The target is the protein with UniProt accession A3DCH1.

Target sequence: NDLLYERTFDEGLCFPWHTCEDSGGKCDFAVVDVPGEPGNKAFRLTVIDKGQNKWSVQMRHRGITLEQGHTYTVRFTIWSDKSCRVYAKIGQMGEPYTEYWNNNWNPFNLTPGQKLTVEQNFTMNYPTDDTCEFTFHLGGELAAGTPYYVYLDDVSLYDP

Starting nanobody, numbered sequentially along its chain: QLQLVESGGGLVQPGGSLRLSCEASGFTFSSYAMAWYRQAPGKQRELVAFISSGGSTNYADSVKGRFTISRDNAKNTVYLQMNSLRPEDTAIYYCAKDRGTPWGSEDYWGKGTPVTVSS

The two are predicted to dock like this:
Amino acid sequence: NDLLYERTFDEGLCFPWHTCEDSGGKCDFAVVDVPGEPGNKAFRLTVIDKGQNKWSVQMRHRGITLEQGHTYTVRFTIWSDKSCRVYAKIGQMGEPYTEYWNNNWNPFNLTPGQKLTVEQNFTMNYPTDDTCEFTFHLGGELAAGTPYYVYLDDVSLYDP
Amino acid sequence: QLQLVESGGGLVQPGGSLRLSCEASGFTFSSYAMAWYRQAPGKQRELVAFISSGGSTNYADSVKGRFTISRDNAKNTVYLQMNSLRPEDTAIYYCAKDRGTPWGSEDYWGKGTPVTVSS
């Protein structure tokens, strides 16, 4: 079973993926065709102002429950037209903001013209939590010179 | 002090329309995304509609084509136009300010405005 409602964007839909803007951050979104890939669409984030903090610009999917003892596979393909970083995490959307997966606290580096595909496993060792979100932080020191695009595609949170 | 005040709810027959308003104060409204959530009795609060600071929108499948979120930055107000209402739209509707802090984007909810769709 996959915990994400929208994973491929290929029908032009992106709900429940949405954005967050805070502390001076500004962004927008659309579902767009991927050049050279007929039938493939992606969620495109436009980063307009990086804001003050890493979390000032986000794209995210809420409504996730992580069950204690389950091992999940997280997968996504992400790219940008500029060199930037992205901090990806799966965790609580409220206090205490526990992060259950975050690539060992390391942002991913995006290189223009190169799609990055990430696939990792993690085990939910905490009590079952129905307050989770999958989010990508792109603000503050993570950002490139604005404006620019970041694309997300083929995103999955799989529970075998 | 940050406040979100919803209004415009009420009792309406199936097929009817309502327009909800949410007046915001205590923050720079034009700099933030806004959302409408709803909660039916015994159910979890769910996202209904989202609008970015730049005006891009997203809707739950259950309301797409019937509900329209909009904002008026000059009035610090976000709206939800609800058309073709159905009994399953019955819920308390909450306006939310979306935040990107580690402590969550729904720290600030209005008190809600009840909507009942019934014959």

All structures and effects on binding here are computed, not measured, and may be mistaken.

## A35G, T101W and W103Y

What happens when the nanobody takes A35G in CDR1, with T101W and W103Y in CDR3? The score shows no difference: this candidate fares as poorly as the start, which remains the current lead. Neither has a reliable placement on the target, so contacts cannot explain the result.

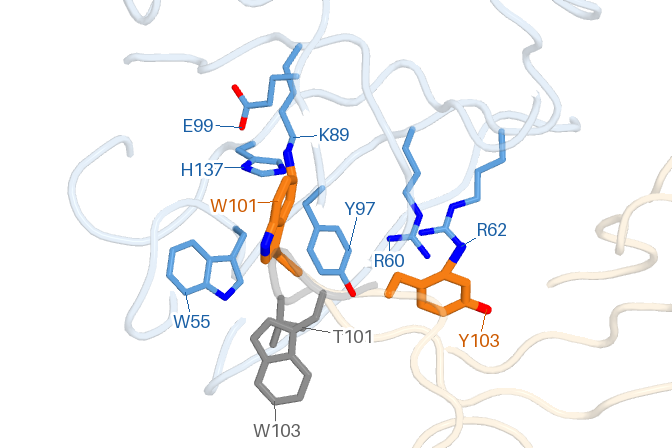
T101W and W103Y, with old side chains in gray, new ones in orange, and target residues including Trp55, Lys89 and Tyr97 in blue. These views use one predicted model apiece and draw its polar contacts as dashes; the description keeps to bonds found in a majority of the models.

## A35G and T101H

What if A35G is paired with T101H? The pair is predicted to make no difference, and the start is retained. With histidine at binder position 101, as with tryptophan, the binding geometry stays uncertain.

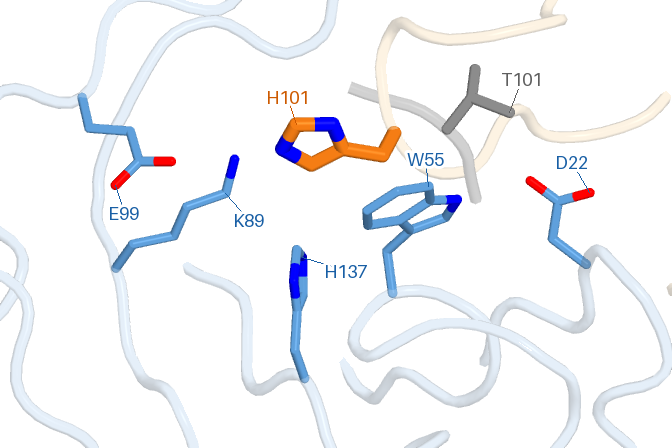
T101H, shown with target residues including Asp22, Trp55 and Lys89.

## A33S and A35S

How do two serines in CDR1, A33S and A35S, fare? Together they are predicted to be helpful, and this candidate becomes the current lead. The nanobody now takes a defined position, with its Ser33 hydrogen-bonded to target Glu21, while its Ser35 makes no lasting contact. A hydroxyl can donate to a carboxylate where alanine's methyl cannot, which may explain the gain, although neither replacement is tested alone.

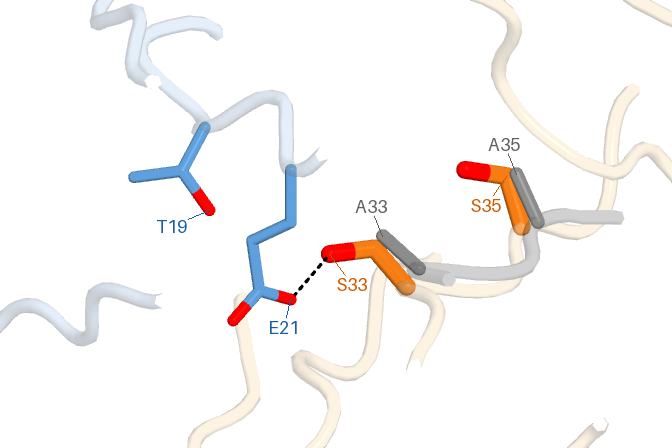
A33S and A35S, with target Thr19 and Glu21.

## S33A, S35G and E106P

What comes of S33A and S35G, combined with E106P in CDR3? The candidate is far inferior by the score and is dropped. In the current lead, Ser33 hydrogen-bonds to target Glu21 and Glu106 to target Tyr97. Both polar groups are removed, and no dependable placement remains. Glycine and proline could also disturb the backbone.

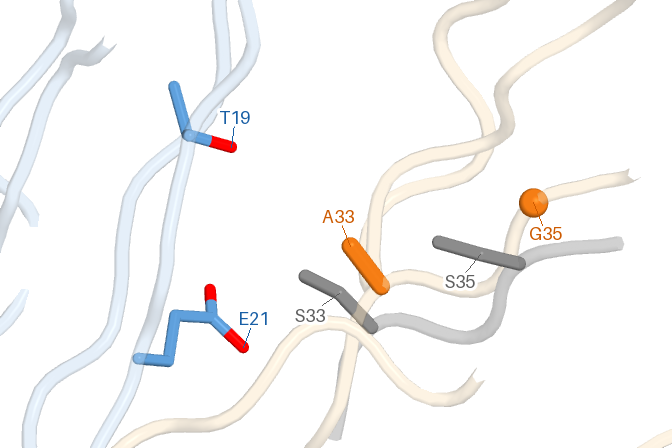
S33A and S35G, with target Thr19 and Glu21.

## S33A, S35G and E106L

And if S33A and S35G come with E106L? This set is also predicted to be very harmful, and the complex is again ill-defined. Leucine avoids proline's backbone constraint, so proline alone is an unlikely explanation. The shared loss of side chains that bond to target Glu21 and Tyr97 is a plausible one.

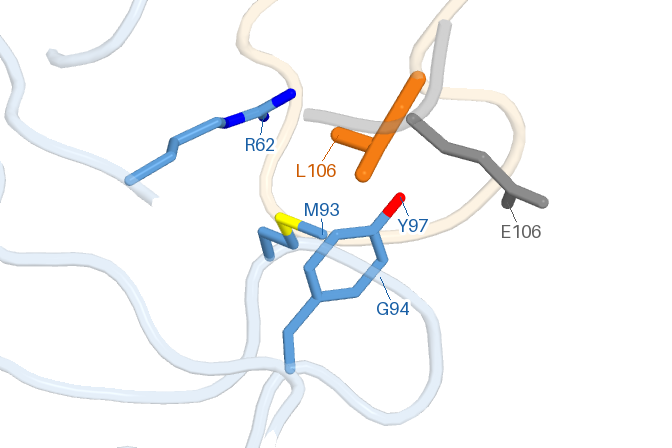
E106L, with target Arg62, Met93, Gly94 and Tyr97.

## N58T and S105E

What do N58T in CDR2 and S105E in CDR3 do? They are predicted to be roughly harmless, though the placement becomes uncertain, and they are not kept. Binder Asn58 rests against target Phe15 and Phe29 and hydrogen-bonds to the Trp17 backbone, while binder Ser105 bonds to target Arg60 and Arg62. Glutamate might suit those arginines, but no trustworthy new contacts confirm it.

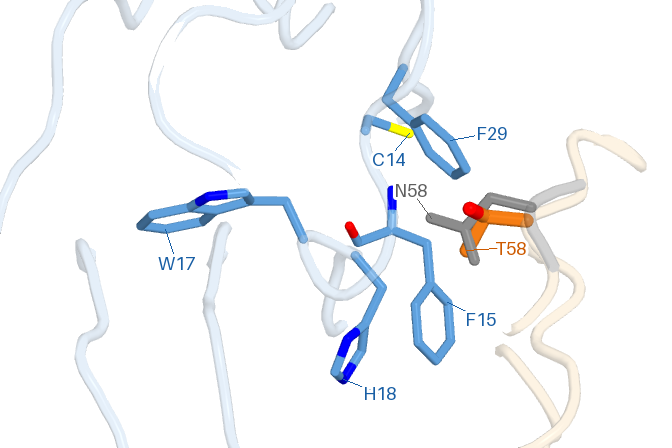
N58T, with target residues including Phe15, Trp17 and Phe29.

## S33A, S35G and K97R

How do S33A and S35G behave alongside K97R in CDR3? By the score, the result is far inferior. Binder Lys97 has no persistent target contact to lose, but the Ser33 hydroxyl that engages target Glu21 disappears, as does any clear placement. The S33A and S35G pair recurs in these large losses, making it the likely cause, though its members are not separated.

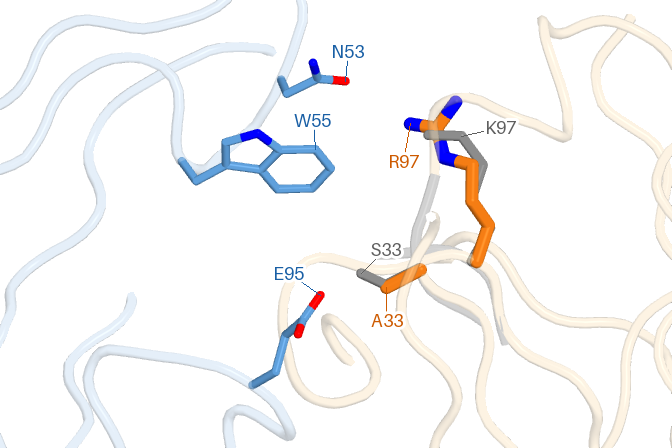
S33A and K97R, with the old binder laid onto the new pose and target Asn53, Trp55 and Glu95 drawn.

## S105T

What does S105T do by itself? It is predicted to be harmful, so the current lead stands. Binder Ser105 hydrogen-bonds to target Arg60 and Arg62, also reaching the latter through its backbone. Threonine keeps the hydroxyl and adds a methyl, yet the nanobody no longer docks convincingly. The contacts do not reveal why.

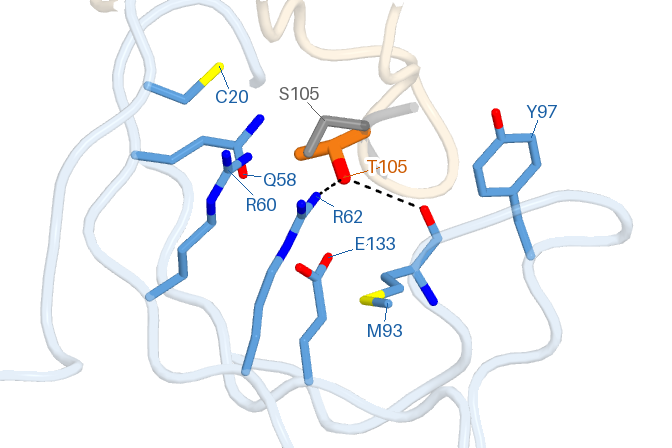
S105T, with target residues including Gln58, Arg60 and Arg62.

## S56T, N58T and S105T

What if S105T is joined by S56T and N58T in CDR2? The trio is superior by the score and is carried forward.

Binder Thr56 preserves serine's hydrogen bond to target Asp28 and its contact with Phe29. Binder Thr58 still meets target Phe15 and Phe29 but loses the Trp17 backbone bond. Binder Thr105 lies against target Cys20 and bonds to Gln58 and Arg60, giving up Arg62. The gain comes despite binder Glu106 approaching the similarly charged target Glu95. Since S105T alone is unfavorable, its effect appears to depend on the accompanying replacements.

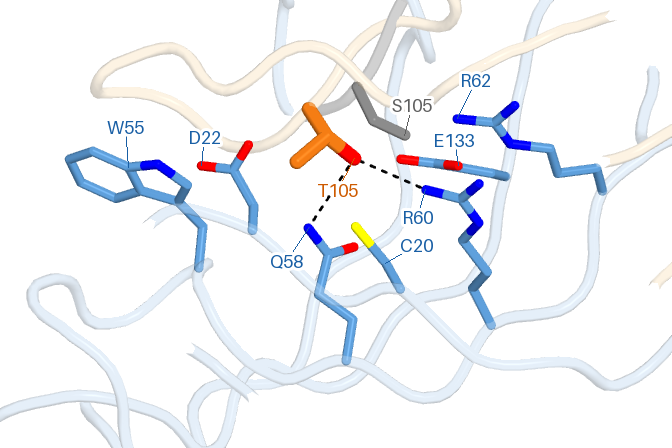
S105T, with target residues including Cys20, Gln58 and Arg60.

## T56S and G100K

Where do T56S and the CDR3 replacement G100K leave the design? Far inferior by the score, so both are discarded. In the current lead, Thr56 engages target Asp28 and Phe29, and the Gly100 backbone bonds to target Asp22. The candidate has no settled position. A long lysine may fit poorly where glycine sits, but it is not tested separately.

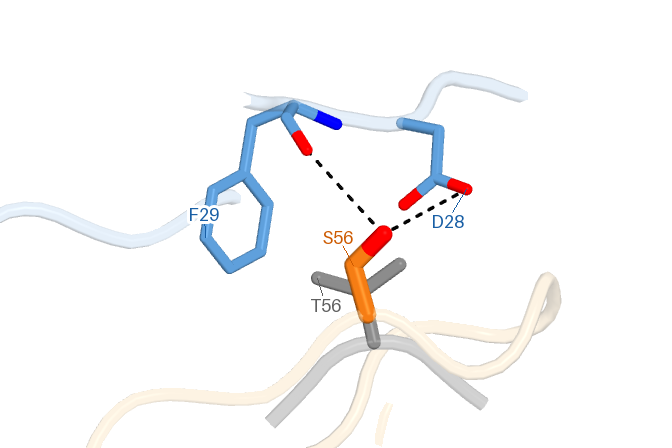
T56S, with target Asp28 and Phe29.

## S31D, T56S, T58S, G100S and D107E

What follows from changing all three loops with S31D, T56S, T58S, G100S and D107E? The combination is predicted to be very helpful and becomes the current lead.

Binder Ser100 hydrogen-bonds to target Asp22 and Ser23, where glycine offers only a backbone bond to Asp22. Binder Ser56 keeps its position's contacts and adds a bond to the target Phe29 backbone. Small hydroxyl side chains seem to suit both polar sites. However, binder Ser58 keeps target Phe29 but loses Phe15, and binder Glu107 keeps the salt bridge to target Arg62 but loses Arg60. Binder Asp31 only grazes target Glu21, as serine does, and now Lys26.

Elsewhere, binder Ser52 gains contact with target Phe29, binder Thr101 trades a backbone bond to target Trp55 for a bond to Tyr97, and the binder's Gly104 backbone takes up Trp55. Binder Pro102 and Trp103 let go of target Trp55 and Lys89, respectively. No single replacement can claim the credit.

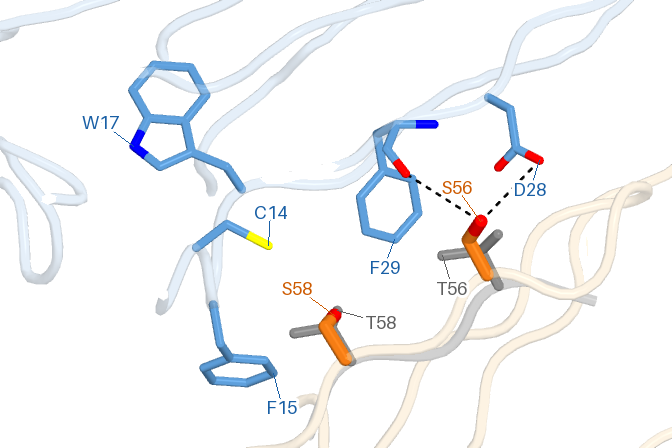
T58S and T56S, with target residues including Phe15, Asp28 and Phe29.

## G54S, S58T and S100N

How do G54S, S58T and S100N compare with the current lead? They are predicted to be very harmful and are left behind. Binder Ser54 presses on target Asp28, which glycine only brushes, and binder Thr58 meets target Phe29 just as serine does. Binder Asn100 bonds to target Ser23 and Trp55 but touches Asp22 without a hydrogen bond. Binder Ser52 also loses target Phe29, and binder Gly104 its bond to target Trp55. The larger side chains may displace both loops.

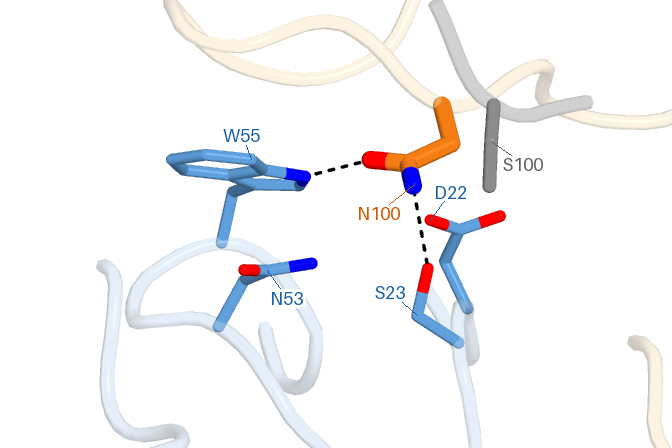
S100N, with target Asp22, Ser23, Asn53 and Trp55.

## S58V

What is the effect of S58V alone? It is superior by the score and is kept. Binder Ser58 reaches only target Phe29, whereas valine nestles against Cys14, Phe15 and Phe29. A compact nonpolar side chain probably suits this hydrophobic patch better than a small hydroxyl, outweighing binder Ser52's lost contact with target Phe29.

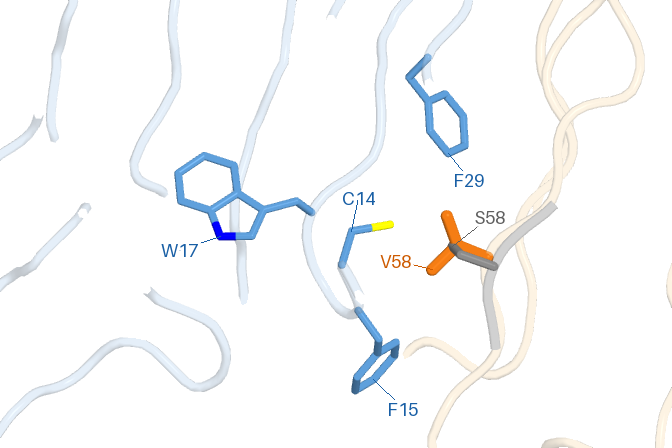
S58V, with target Cys14, Phe15, Trp17 and Phe29.

## G54R, V58T and S100N

What about G54R, V58T and S100N together? The prediction is that they are very harmful, and the current lead stays. With no credible placement, any reason is tentative. Threonine brings a hydroxyl to valine's hydrophobic patch, arginine adds bulk to CDR2, and asparagine replaces the serine that bonds to target Asp22 and Ser23.

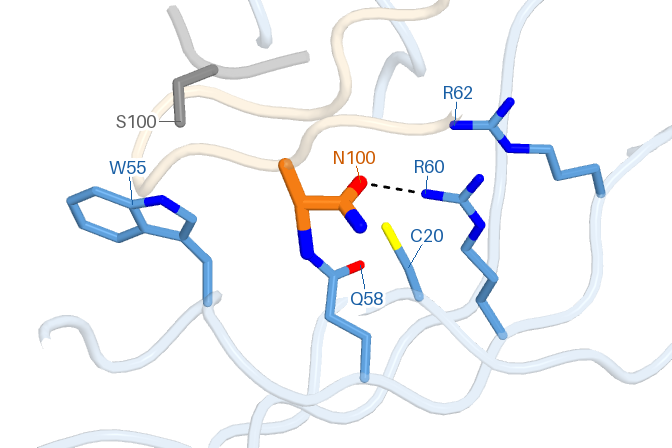
S100N, with the old binder laid onto the new pose and target residues including Cys20, Trp55 and Arg60.

## S35Y

How does the design respond to S35Y in CDR1? The replacement is predicted to be slightly helpful and joins the current lead. Binder Ser35 has no stable partner on the target, while tyrosine lies against target His18 and hydrogen-bonds to Arg60, presumably thanks to its longer reach. Binder Lys64 gains contact with target Leu13, but binder Thr105 loses its bond to target Gln58, which may limit the benefit.

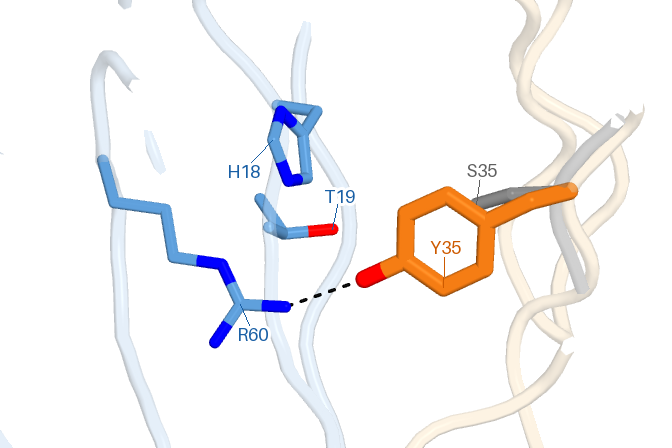
S35Y, with target His18, Thr19 and Arg60.

## S52N and T101W

What results from S52N in CDR2 with T101W in CDR3? The candidate is far inferior by the score and is not adopted. Binder Asn52 keeps serine's bond to target Asp28, adding a bond to the Cys27 backbone and contact with Phe29. Binder Trp101 exchanges threonine's hydrogen bond to target Tyr97 for one to Glu95, and leans on both.

Binder Asp98 and Glu107 gain interactions with target Arg62, and binder Thr105 with target Cys20. Meanwhile, binder Ser56 loses its bond to the target Phe29 backbone, binder Trp103 its contact with target Tyr97, and binder Gly104 its bond to target Trp55. Added bulk may unsettle the loops, but the contacts do not clearly explain so large a drop.

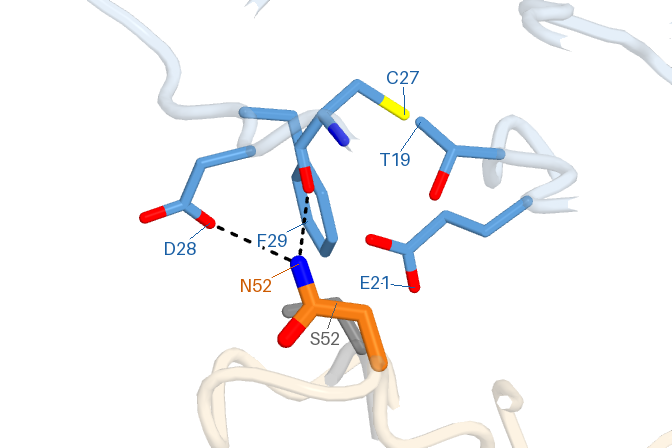
S52N, with target residues including Cys27, Asp28 and Phe29.

## The resulting design

Which candidate is best overall? It is the one that adds S35Y, far superior to the start by the score and with a confidently predicted interface. Relative to the start, it carries S31D, A33S, A35Y, N58V, G100S, S105T and D107E.

Final sequence: QLQLVESGGGLVQPGGSLRLSCEASGFTFSDYSMYWYRQAPGKQRELVAFISSGGSTVYADSVKGRFTISRDNAKNTVYLQMNSLRPEDTAIYYCAKDRSTPWGTEEYWGKGTPVTVSS

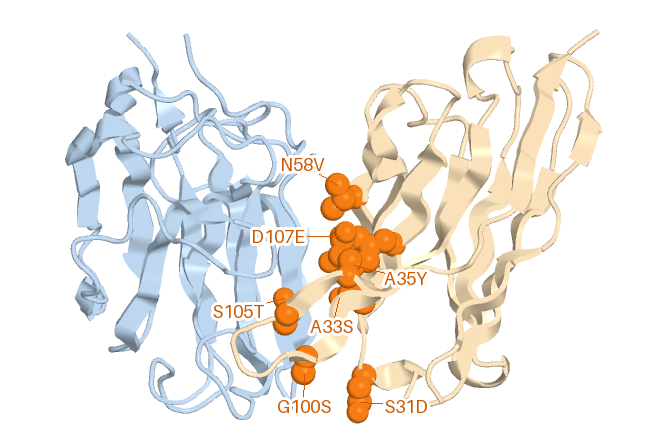
The whole final complex, with the target pale blue, the binder pale orange and side chains that differ from the start as orange spheres.

What does this target want from a binder? The predictions favor nonpolar side chains over target Phe15 and Phe29, supplied by binder Val58 along with Leu47, Phe50 and Ala60. They favor small hydrogen-bond donors facing the target's acids: binder Ser33 and Ser53 at Glu21, Ser52 and Ser56 at Asp28, and Ser100 at Asp22. Acidic binder residues Asp98 and Glu107 pair with target Arg60 and Arg62, and binder Tyr35 adds a little, reaching target His18 and Arg60. Binder Thr101, Trp103 and Thr105 hold target Tyr97, while the binder's Gly104 backbone engages target Trp55.

The predictions disfavor pairing Ala33 with Gly35 in the binder, as well as combinations that enlarge its Ser52, Gly54 or Thr101, or put asparagine or lysine at position 100. These warnings come from grouped replacements, so they apply most firmly to those combinations.